Mutating a minibinder against a mannitol-specific enzyme IIA

The target is the mannitol-specific phosphotransferase enzyme IIA component from Bacillota.

Target sequence: MTRTTNNAPACFSCLRPEDVQTGLSAPDKYTAIRMAGEQLVARGCVEASYIDAMLAREEVITTYIGEGVAIPHGVGTAKQFIKKTGLAVLQFPDGVPFGDEKAYLVVGIAGLEEEHLPILQALASIMLDEDRIEAIKHSTDAAFIYESLLSGGFDD

Starting binder, the first template: MSPGARLRARLRRYPAYRALRRRINMRIIERLIGIGYEIYVAPYLGSADAARRRAIHERFTERMMPILRRHNQ

Predicted structure:
């Protein structure tokens, strides 16, 4: 009974209200990515070396995906540093420079194989809704952001 | 409703704005699918086991199809 198409609940069992931090500031993307990675370390999701992998991945091609959202993560052999699936959802009301764009939501991802996909599906659902993503970008209400992510996913 | 939400609601009545939103949304979808591919599929591209490579691609497509289907409407 665990193979429904909305396996986002299984992935979101790793997301707790305290994983969402709001009202943050960072002078550059490297600082913001490190902050996300350090939260993943503090929550027991990754070893510290995963932070370097997140930074290295950003340098290949930005993980900024549009609408003020970046999703730093490690790839390839970096998964050896993942202890358990986790998210670090960091909100920066004044934005963080990612090249010529600004990220207001930096979502650090530590996931194993298929676990990344439910997170990406939930993010897509939110980001495709212009009003939802704009509300999240401008909110410093961590509970609101957390609930928005929990309700993410496709209806059909 | 915030002033921004009211403005966006009015803009969505114009075909040009909807076309712009469709293009923005497609780029977001392409980036998310690309990230999913590099995490889930790319590590197995060098596998000699062709059945495993196919199964991985099929599962990836199945998981991401709802995103594509919504946008291709």
């Amino acid at each position: 009974m665990t193979r429904t198409t909305n396996n986002a609940p299984a992935c979101f069992s790793c997301l707790r209200p305290e994983d969402v931090q709001t009202g943050l500031s960072a002078p550059d993307k490297y600082t913001a990515i490190r902050m996300a990675g350090e939260q993943l370390v503090a929550r027991g999701c990754v070893e510290a070396s995963y932070i370097d992998a997140m930074l290295a991945r950003e340098e290949v091609i930005t993980t900024y995906i549009g609408e003020g959202v970046a999703i730093p993560h490690g790839v390839g052999t970096a998964k050896q540093f993942i202890k358990k699936t986790g998210l670090a959802v960091l909100q920066f009301p004044d934005g963080v420079p990612f090249g010529d764009e600004k990220a207001y939501l930096v979502v650090g991802i530590a996931g194993l194989e298929e676990e990344h996909l439910p997170i990406l599906q939930a993010l897509a659902s939110i980001m495709l809704d212009e009003d939802r993503i704009e509300a999240i970008k401008h909110s410093t209400d961590a509970a609101f952001i957390y609930e928005s992510l929990l309700s993410g996913g496709f209806d059909d | 409703m915030s002033p921004g939400a009211r403005l966006r609601a009015r803009l969505r009545r114009y075909p040009a704005y909807r076309a712009l939103r469709r293009r923005i949304n497609m780029r977001i979808i392409e980036r998310l699918i690309g990230i999913g591919y590099e995490i889930y599929v790319a590590p197995y591209l060098g596998s000699a086991d062709a059945a495993r490579r196919r199964a991985i691609h099929e599962r990836f497509t199945e998981r991401m199809m709802p995103i594509l289907r919504r946008h291709n409407q």

Every structure and outcome here is computed, and none is measured in the laboratory.

Does serine in place of the binder's Arg8, with tryptophan in place of Arg31, disrupt association with the target?

Result: Yes, predicted association is disrupted, so the template stays. Ser8, in helix 1, loses arginine's salt bridge to target Asp131. Trp31, in helix 2, keeps the contact with target Ile65 and adds Ile61. Either the lost charge or the bulky ring could be responsible.

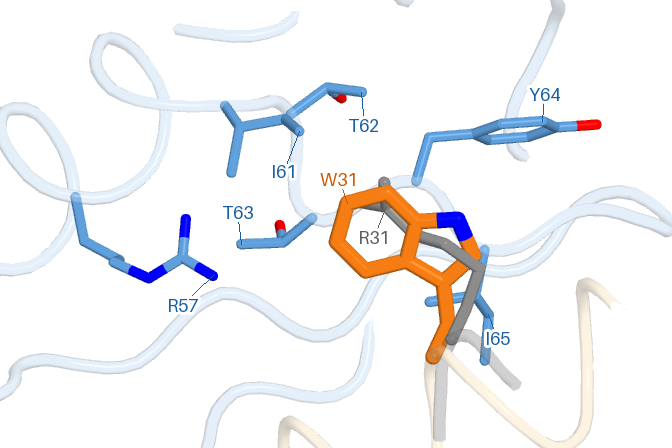
Tryptophan in place of Arg31 near target Ile61 and Ile65, with the old side chain gray, the new one orange and target residues blue. Each close-up shows one of several predicted models, with close polar atoms joined by dashes; the description keeps to bonds found in a majority of the models.

Does glutamate in place of Arg63, with lysine in place of Arg70, raise binding?

Result: It doesn't; predicted binding is flat, and neither mutation is kept. In helix 3, Glu63 still rests on target Leu117 and adds a hydrogen bond to Gln121. Lys70 retains target Phe154 but drops the salt bridge to Asp156. Neither arginine seems essential.

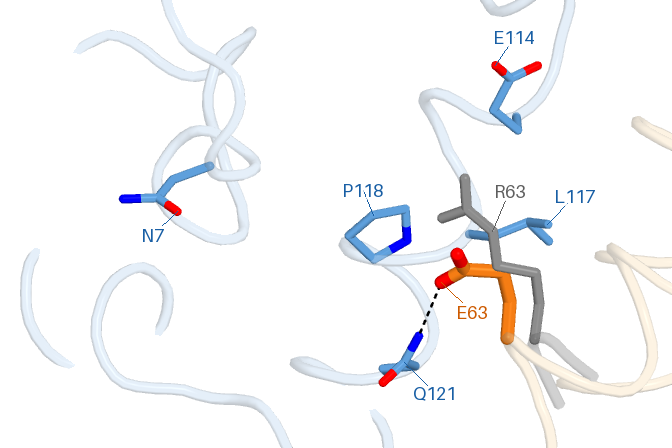
Glutamate in place of Arg63, with target Leu117 and Gln121.

With leucine in place of Ile28 and glutamate in place of Leu32, does the binder attach better than before?

Result: No, it is predicted to attach far less well, with no reliable placement on the target. In the template, which stays, Ile28 meets target Glu67 and Met127, and Leu32 lies against Ile65 and Ala124. Burying a charge beside those last two nonpolar residues is the likelier cause.

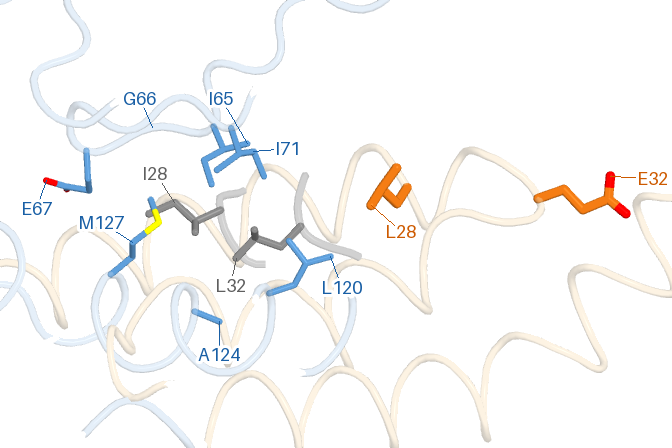
Leucine in place of Ile28 and glutamate in place of Leu32, overlaid on the template's pose near target Ile65, Ala124 and Met127.

Good or bad for binding: proline in place of Ile35 and alanine in place of Arg63?

Result: Very bad, by prediction; the mutant has no dependable pose and is dropped. Ile35 sits against target Ile71 and His73. Proline probably shrinks that contact and distorts helix 2, whereas position 63 has already tolerated a substitution.

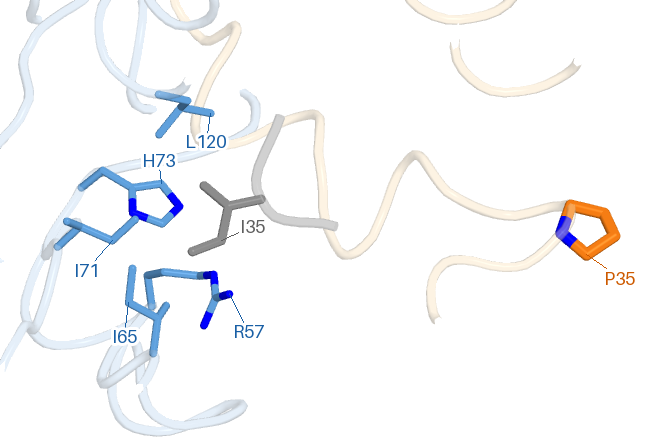
Proline in place of Ile35, overlaid on the template's pose near target Ile71 and His73.

With methionine in place of Arg31 and aspartate in place of Glu38, how well does this binder bind?

Result: Probably about as well as before, by prediction, so the template stands. Met31 still touches target Ile65. The shorter Asp38 preserves the salt bridge to target Arg57, the hydrogen bond to His73 and the contact with Val75.

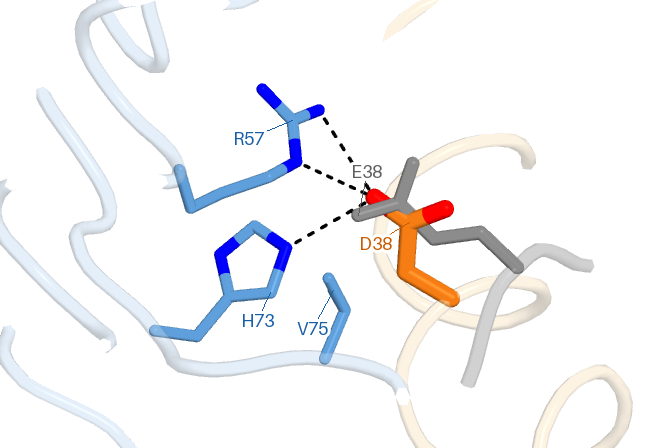
Aspartate in place of Glu38, with target Arg57, His73 and Val75.

How do histidine in place of Arg31 and tyrosine in place of Arg70 alter the interaction?

Result: They leave the predicted interaction essentially unaltered and are not kept. His31 adds a hydrogen bond to the backbone of target Ile65. Tyr70 lies against target Phe154 without the Asp156 salt bridge, which again looks dispensable.

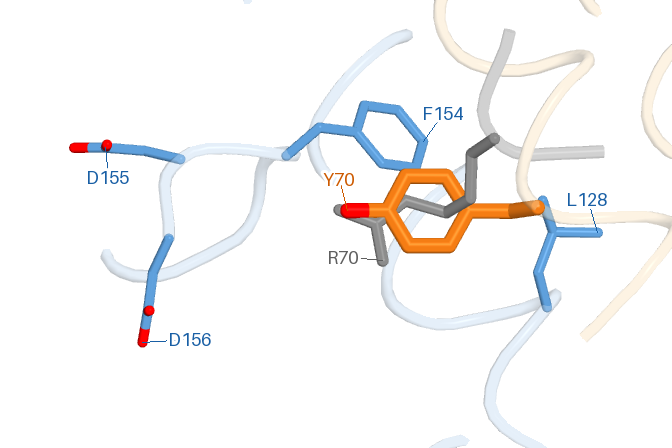
Tyrosine in place of Arg70, with target Phe154 and Asp156.

Does arginine in place of Ile29, with alanine in place of Arg70, disrupt association?

Result: No, modelled association is unaffected, and the template remains. Arg29 touches target Leu128 as isoleucine does, presumably through its hydrocarbon stem. Even the small Ala70 reaches target Phe154.

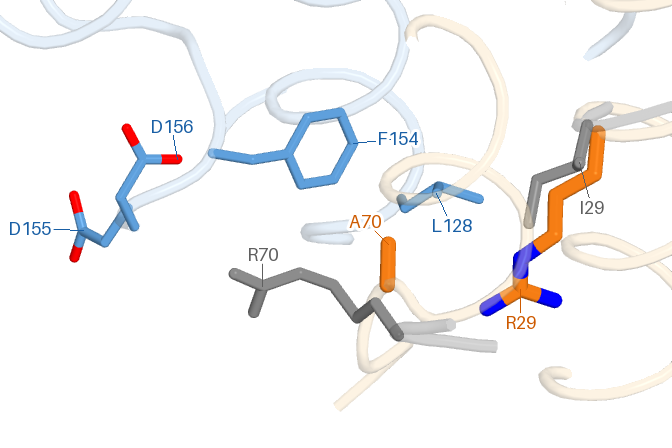
Arginine in place of Ile29 and alanine in place of Arg70, with target Leu128 and Phe154.

Does valine in place of Ile29, with phenylalanine in place of Tyr44, raise binding?

Result: It doesn't; computed binding is flat, and both are set aside. Val29 maintains contact with target Leu128. Tyr44, in a loop, only grazes target Lys79 and Glu113, so little is lost when Phe44 makes no lasting contact.

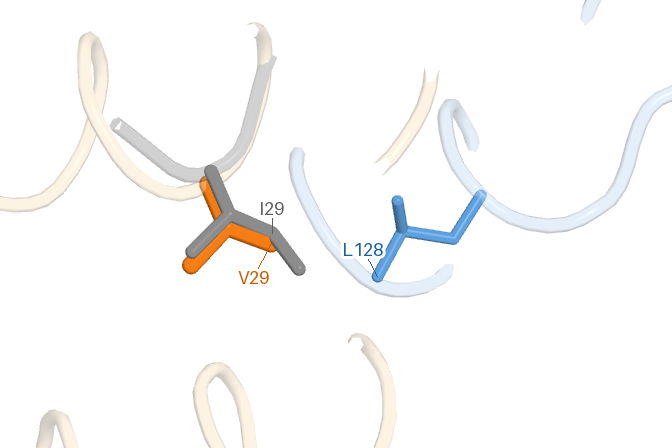
Valine in place of Ile29, with target Leu128.

With leucine in place of Ile28 and serine in place of Arg63, does the binder attach better?

Result: Yes, it is predicted to attach better, and this mutant becomes the template. Leu28 keeps target Glu67 and Met127, while Ser63 keeps Leu117 and adds a hydrogen bond to Gln121. The binder's Ile39 trades target His116 for Ile109 and Leu112, suggesting that helix 2 settles differently. Neither mutation earns sole credit, but Leu28's presence here points to Glu32 as the cause of the earlier collapse.

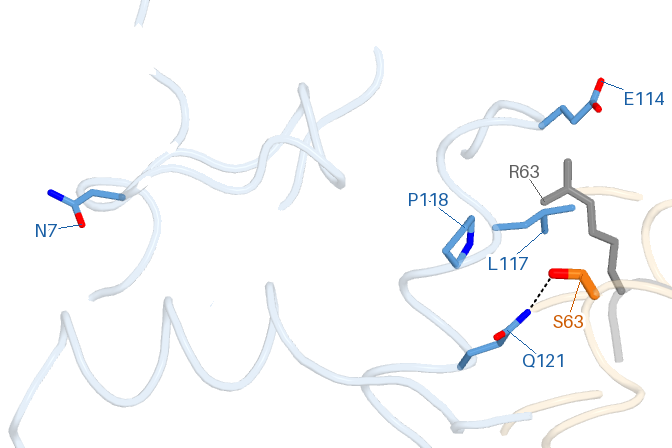
Serine in place of Arg63, with target Leu117 and Gln121.

Good or bad for binding: tyrosine in place of Arg8 and arginine in place of Ile39?

Result: Very bad in the prediction, which finds no trustworthy pose, so both are discarded. Ile39 nestles among target His73, Ile109, Gly111 and Leu112, a largely nonpolar site that probably cannot house a long, charged side chain. Tyr8 also removes the charge that pairs with target Asp131, and may contribute.

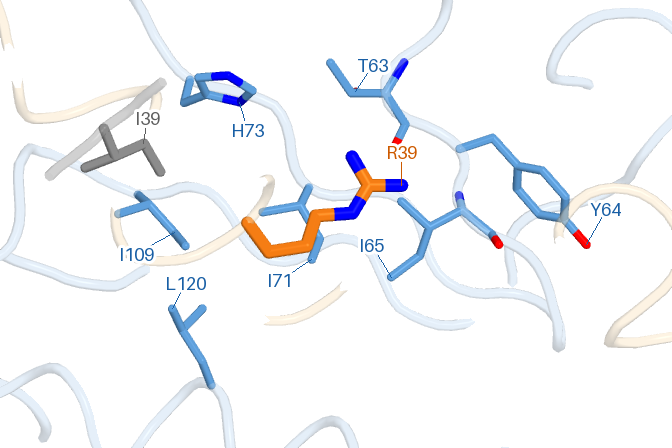
Arginine in place of Ile39, overlaid on the template's pose near target His73 and Ile109.

With leucine in place of Ile24 and isoleucine in place of Arg70, how well does this binder bind?

Result: Probably less well, by prediction, so the template holds. Leu24 loses a faint contact with target Glu67, while Ile70 adds Leu128 to Phe154. Elsewhere, the binder's Ile39 leaves target Leu112 and its Ser63 loses a hydrogen bond to Gln121. These contacts do not single out a cause.

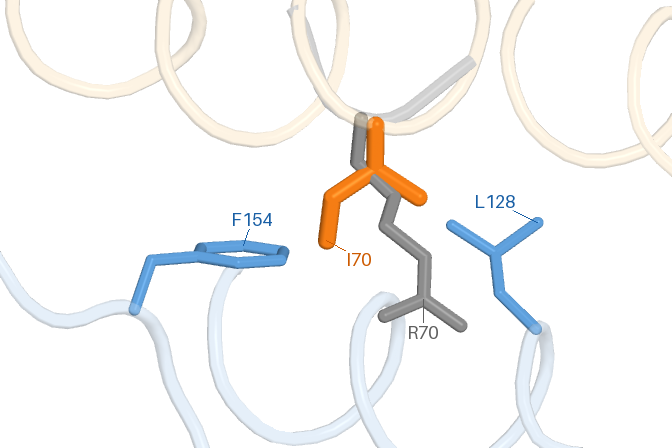
Isoleucine in place of Arg70, with target Leu128 and Phe154.

How do phenylalanine in place of Tyr40 and alanine in place of Pro66 alter the interaction?

Result: The predicted interaction is enhanced, and both mutations enter the template. Phe40 covers target Glu113, Glu114 and Leu117 as tyrosine does. Ala66 gives up proline's contacts with target Gln121 and Phe154, but may let helix 3 form more regularly. On that helix, Arg52 takes over from Arg59 in pairing with target Glu114, and Arg53 pairs with Glu113. The two mutations' contributions cannot be separated.

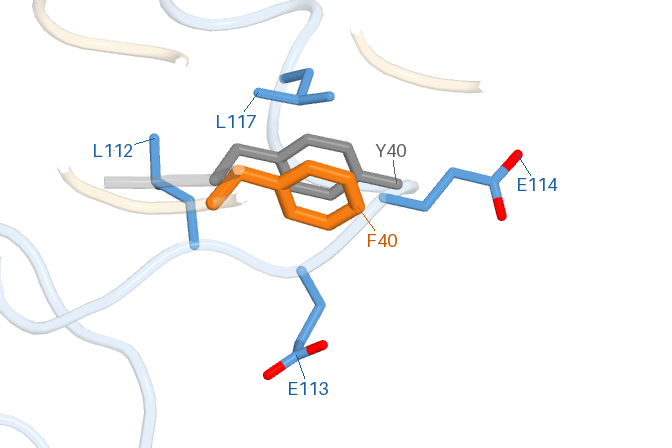
Phenylalanine in place of Tyr40, with target Glu113, Glu114 and Leu117.

Does glutamine in place of Arg59, with serine in place of Leu68, disrupt association?

Result: No, predicted association is unaffected, and the template stays. Both helix 3 positions are marginal here: Arg59 only brushes target Glu114, a contact glutamine loses, and either residue at 68 scarcely reaches target Leu128.

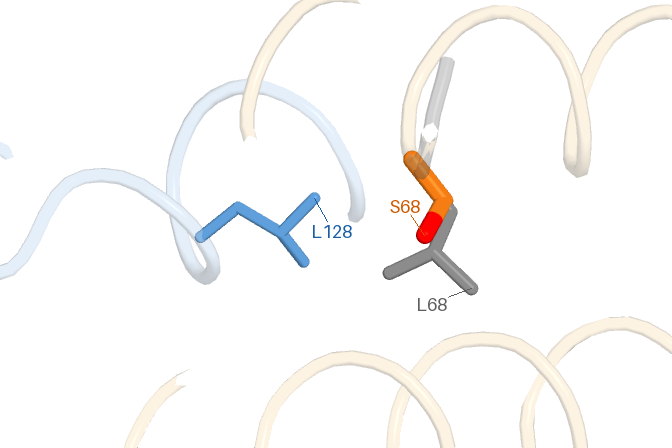
Serine in place of Leu68, with target Leu128.

Does methionine in place of Tyr17, with serine in place of Glu38, raise binding?

Result: It doesn't; predicted binding is flat, and neither is retained. Met17 loses the hydrogen bond to target Glu130, and Ser38 gives up the bonds to Arg57 and His73. These polar links may be worth little because water competes for them, or new contacts, such as the binder's Ile35 with target Leu120, may compensate.

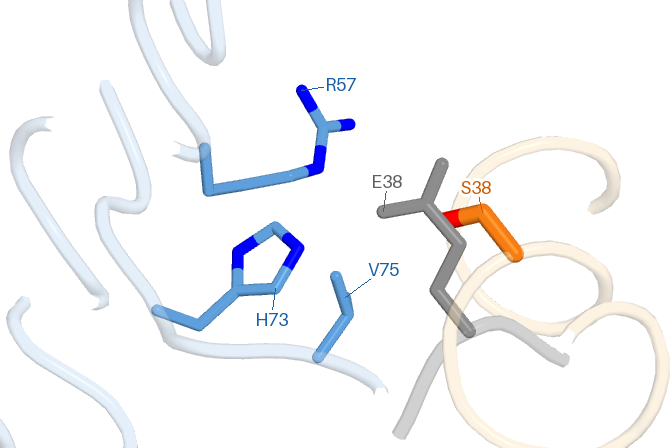
Serine in place of Glu38, with target Arg57, His73 and Val75.

With glutamine in place of Arg8 and valine in place of Ile29, does the binder attach better?

Result: No, it is modelled to attach about as before, leaving the template unchanged. Val29 again meets target Leu128, while Gln8 lets go of Glu130, Asp131 and Glu134. Arg8 thus looks optional, which shifts suspicion in the earlier mutants toward Trp31 and Arg39.

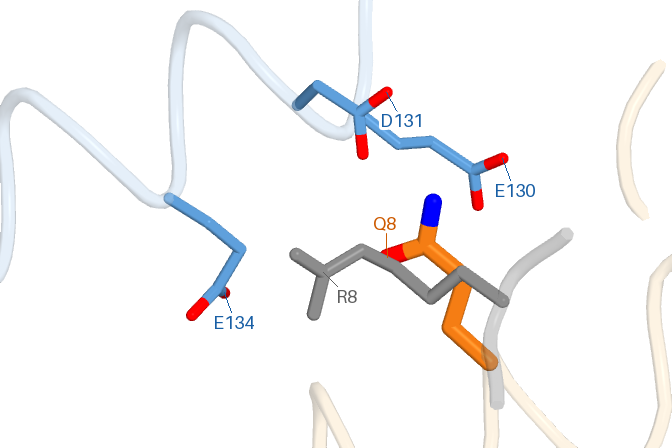
Glutamine in place of Arg8, with target Glu130, Asp131 and Glu134.

Good or bad for binding: valine in place of Ile29 and aspartate in place of Phe60?

Result: Neither good nor bad, by prediction, so neither is kept. Val29 stays on target Leu128. Asp60, in helix 3, loses target Leu120 but keeps Leu117 and hydrogen-bonds to Gln121. That polar partner may explain why a charge is tolerated here.

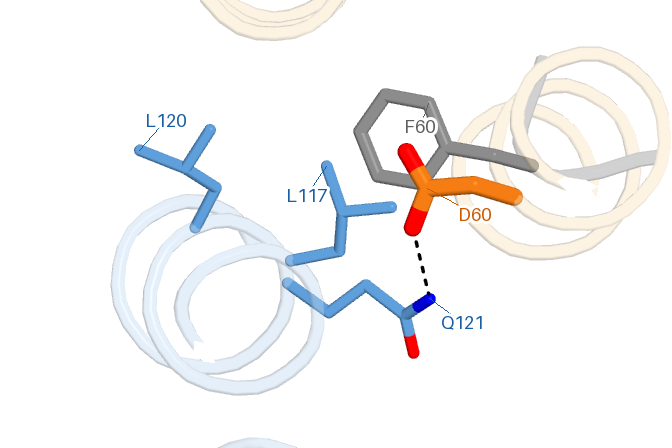
Aspartate in place of Phe60, with target Leu117, Leu120 and Gln121.

The best design carries Leu28, Phe40, Ser63 and Ala66. It is predicted to bind far better than the start, with a confidently modelled interface.

Final sequence: MSPGARLRARLRRYPAYRALRRRINMRLIERLIGIGYEIFVAPYLGSADAARRRAIHERFTESMMAILRRHNQ

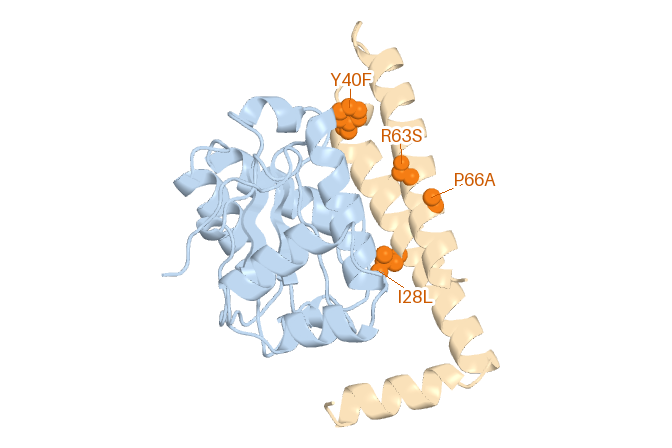
The final complex, target pale blue and binder pale orange, with side chains that differ from the start as orange spheres.

The predictions favor an unbroken, nonpolar face on helix 2: Leu32 against target Ile65 and Ala124, Ile35 against Ile71 and His73, and Ile39 against Ile109 and Leu112. Mutants with a charge at 32 or 39, or proline at 35, fare far worse, though each carries a second mutation. Around this core, the predictions favor leucine at 28 beside target Met127 together with serine at 63, and phenylalanine at 40 over target Leu117 together with alanine at 66.

The surrounding positions appear more forgiving. Binder arginines complement target Glu113, Glu114, Glu130 and Asp131, yet the polar links from binder positions 8, 17, 38 and 70 can be lost with little predicted cost. Positions 29 and 60 accept even a charge, while tryptophan at 31 and the pairing of Leu24 with Ile70 are best avoided.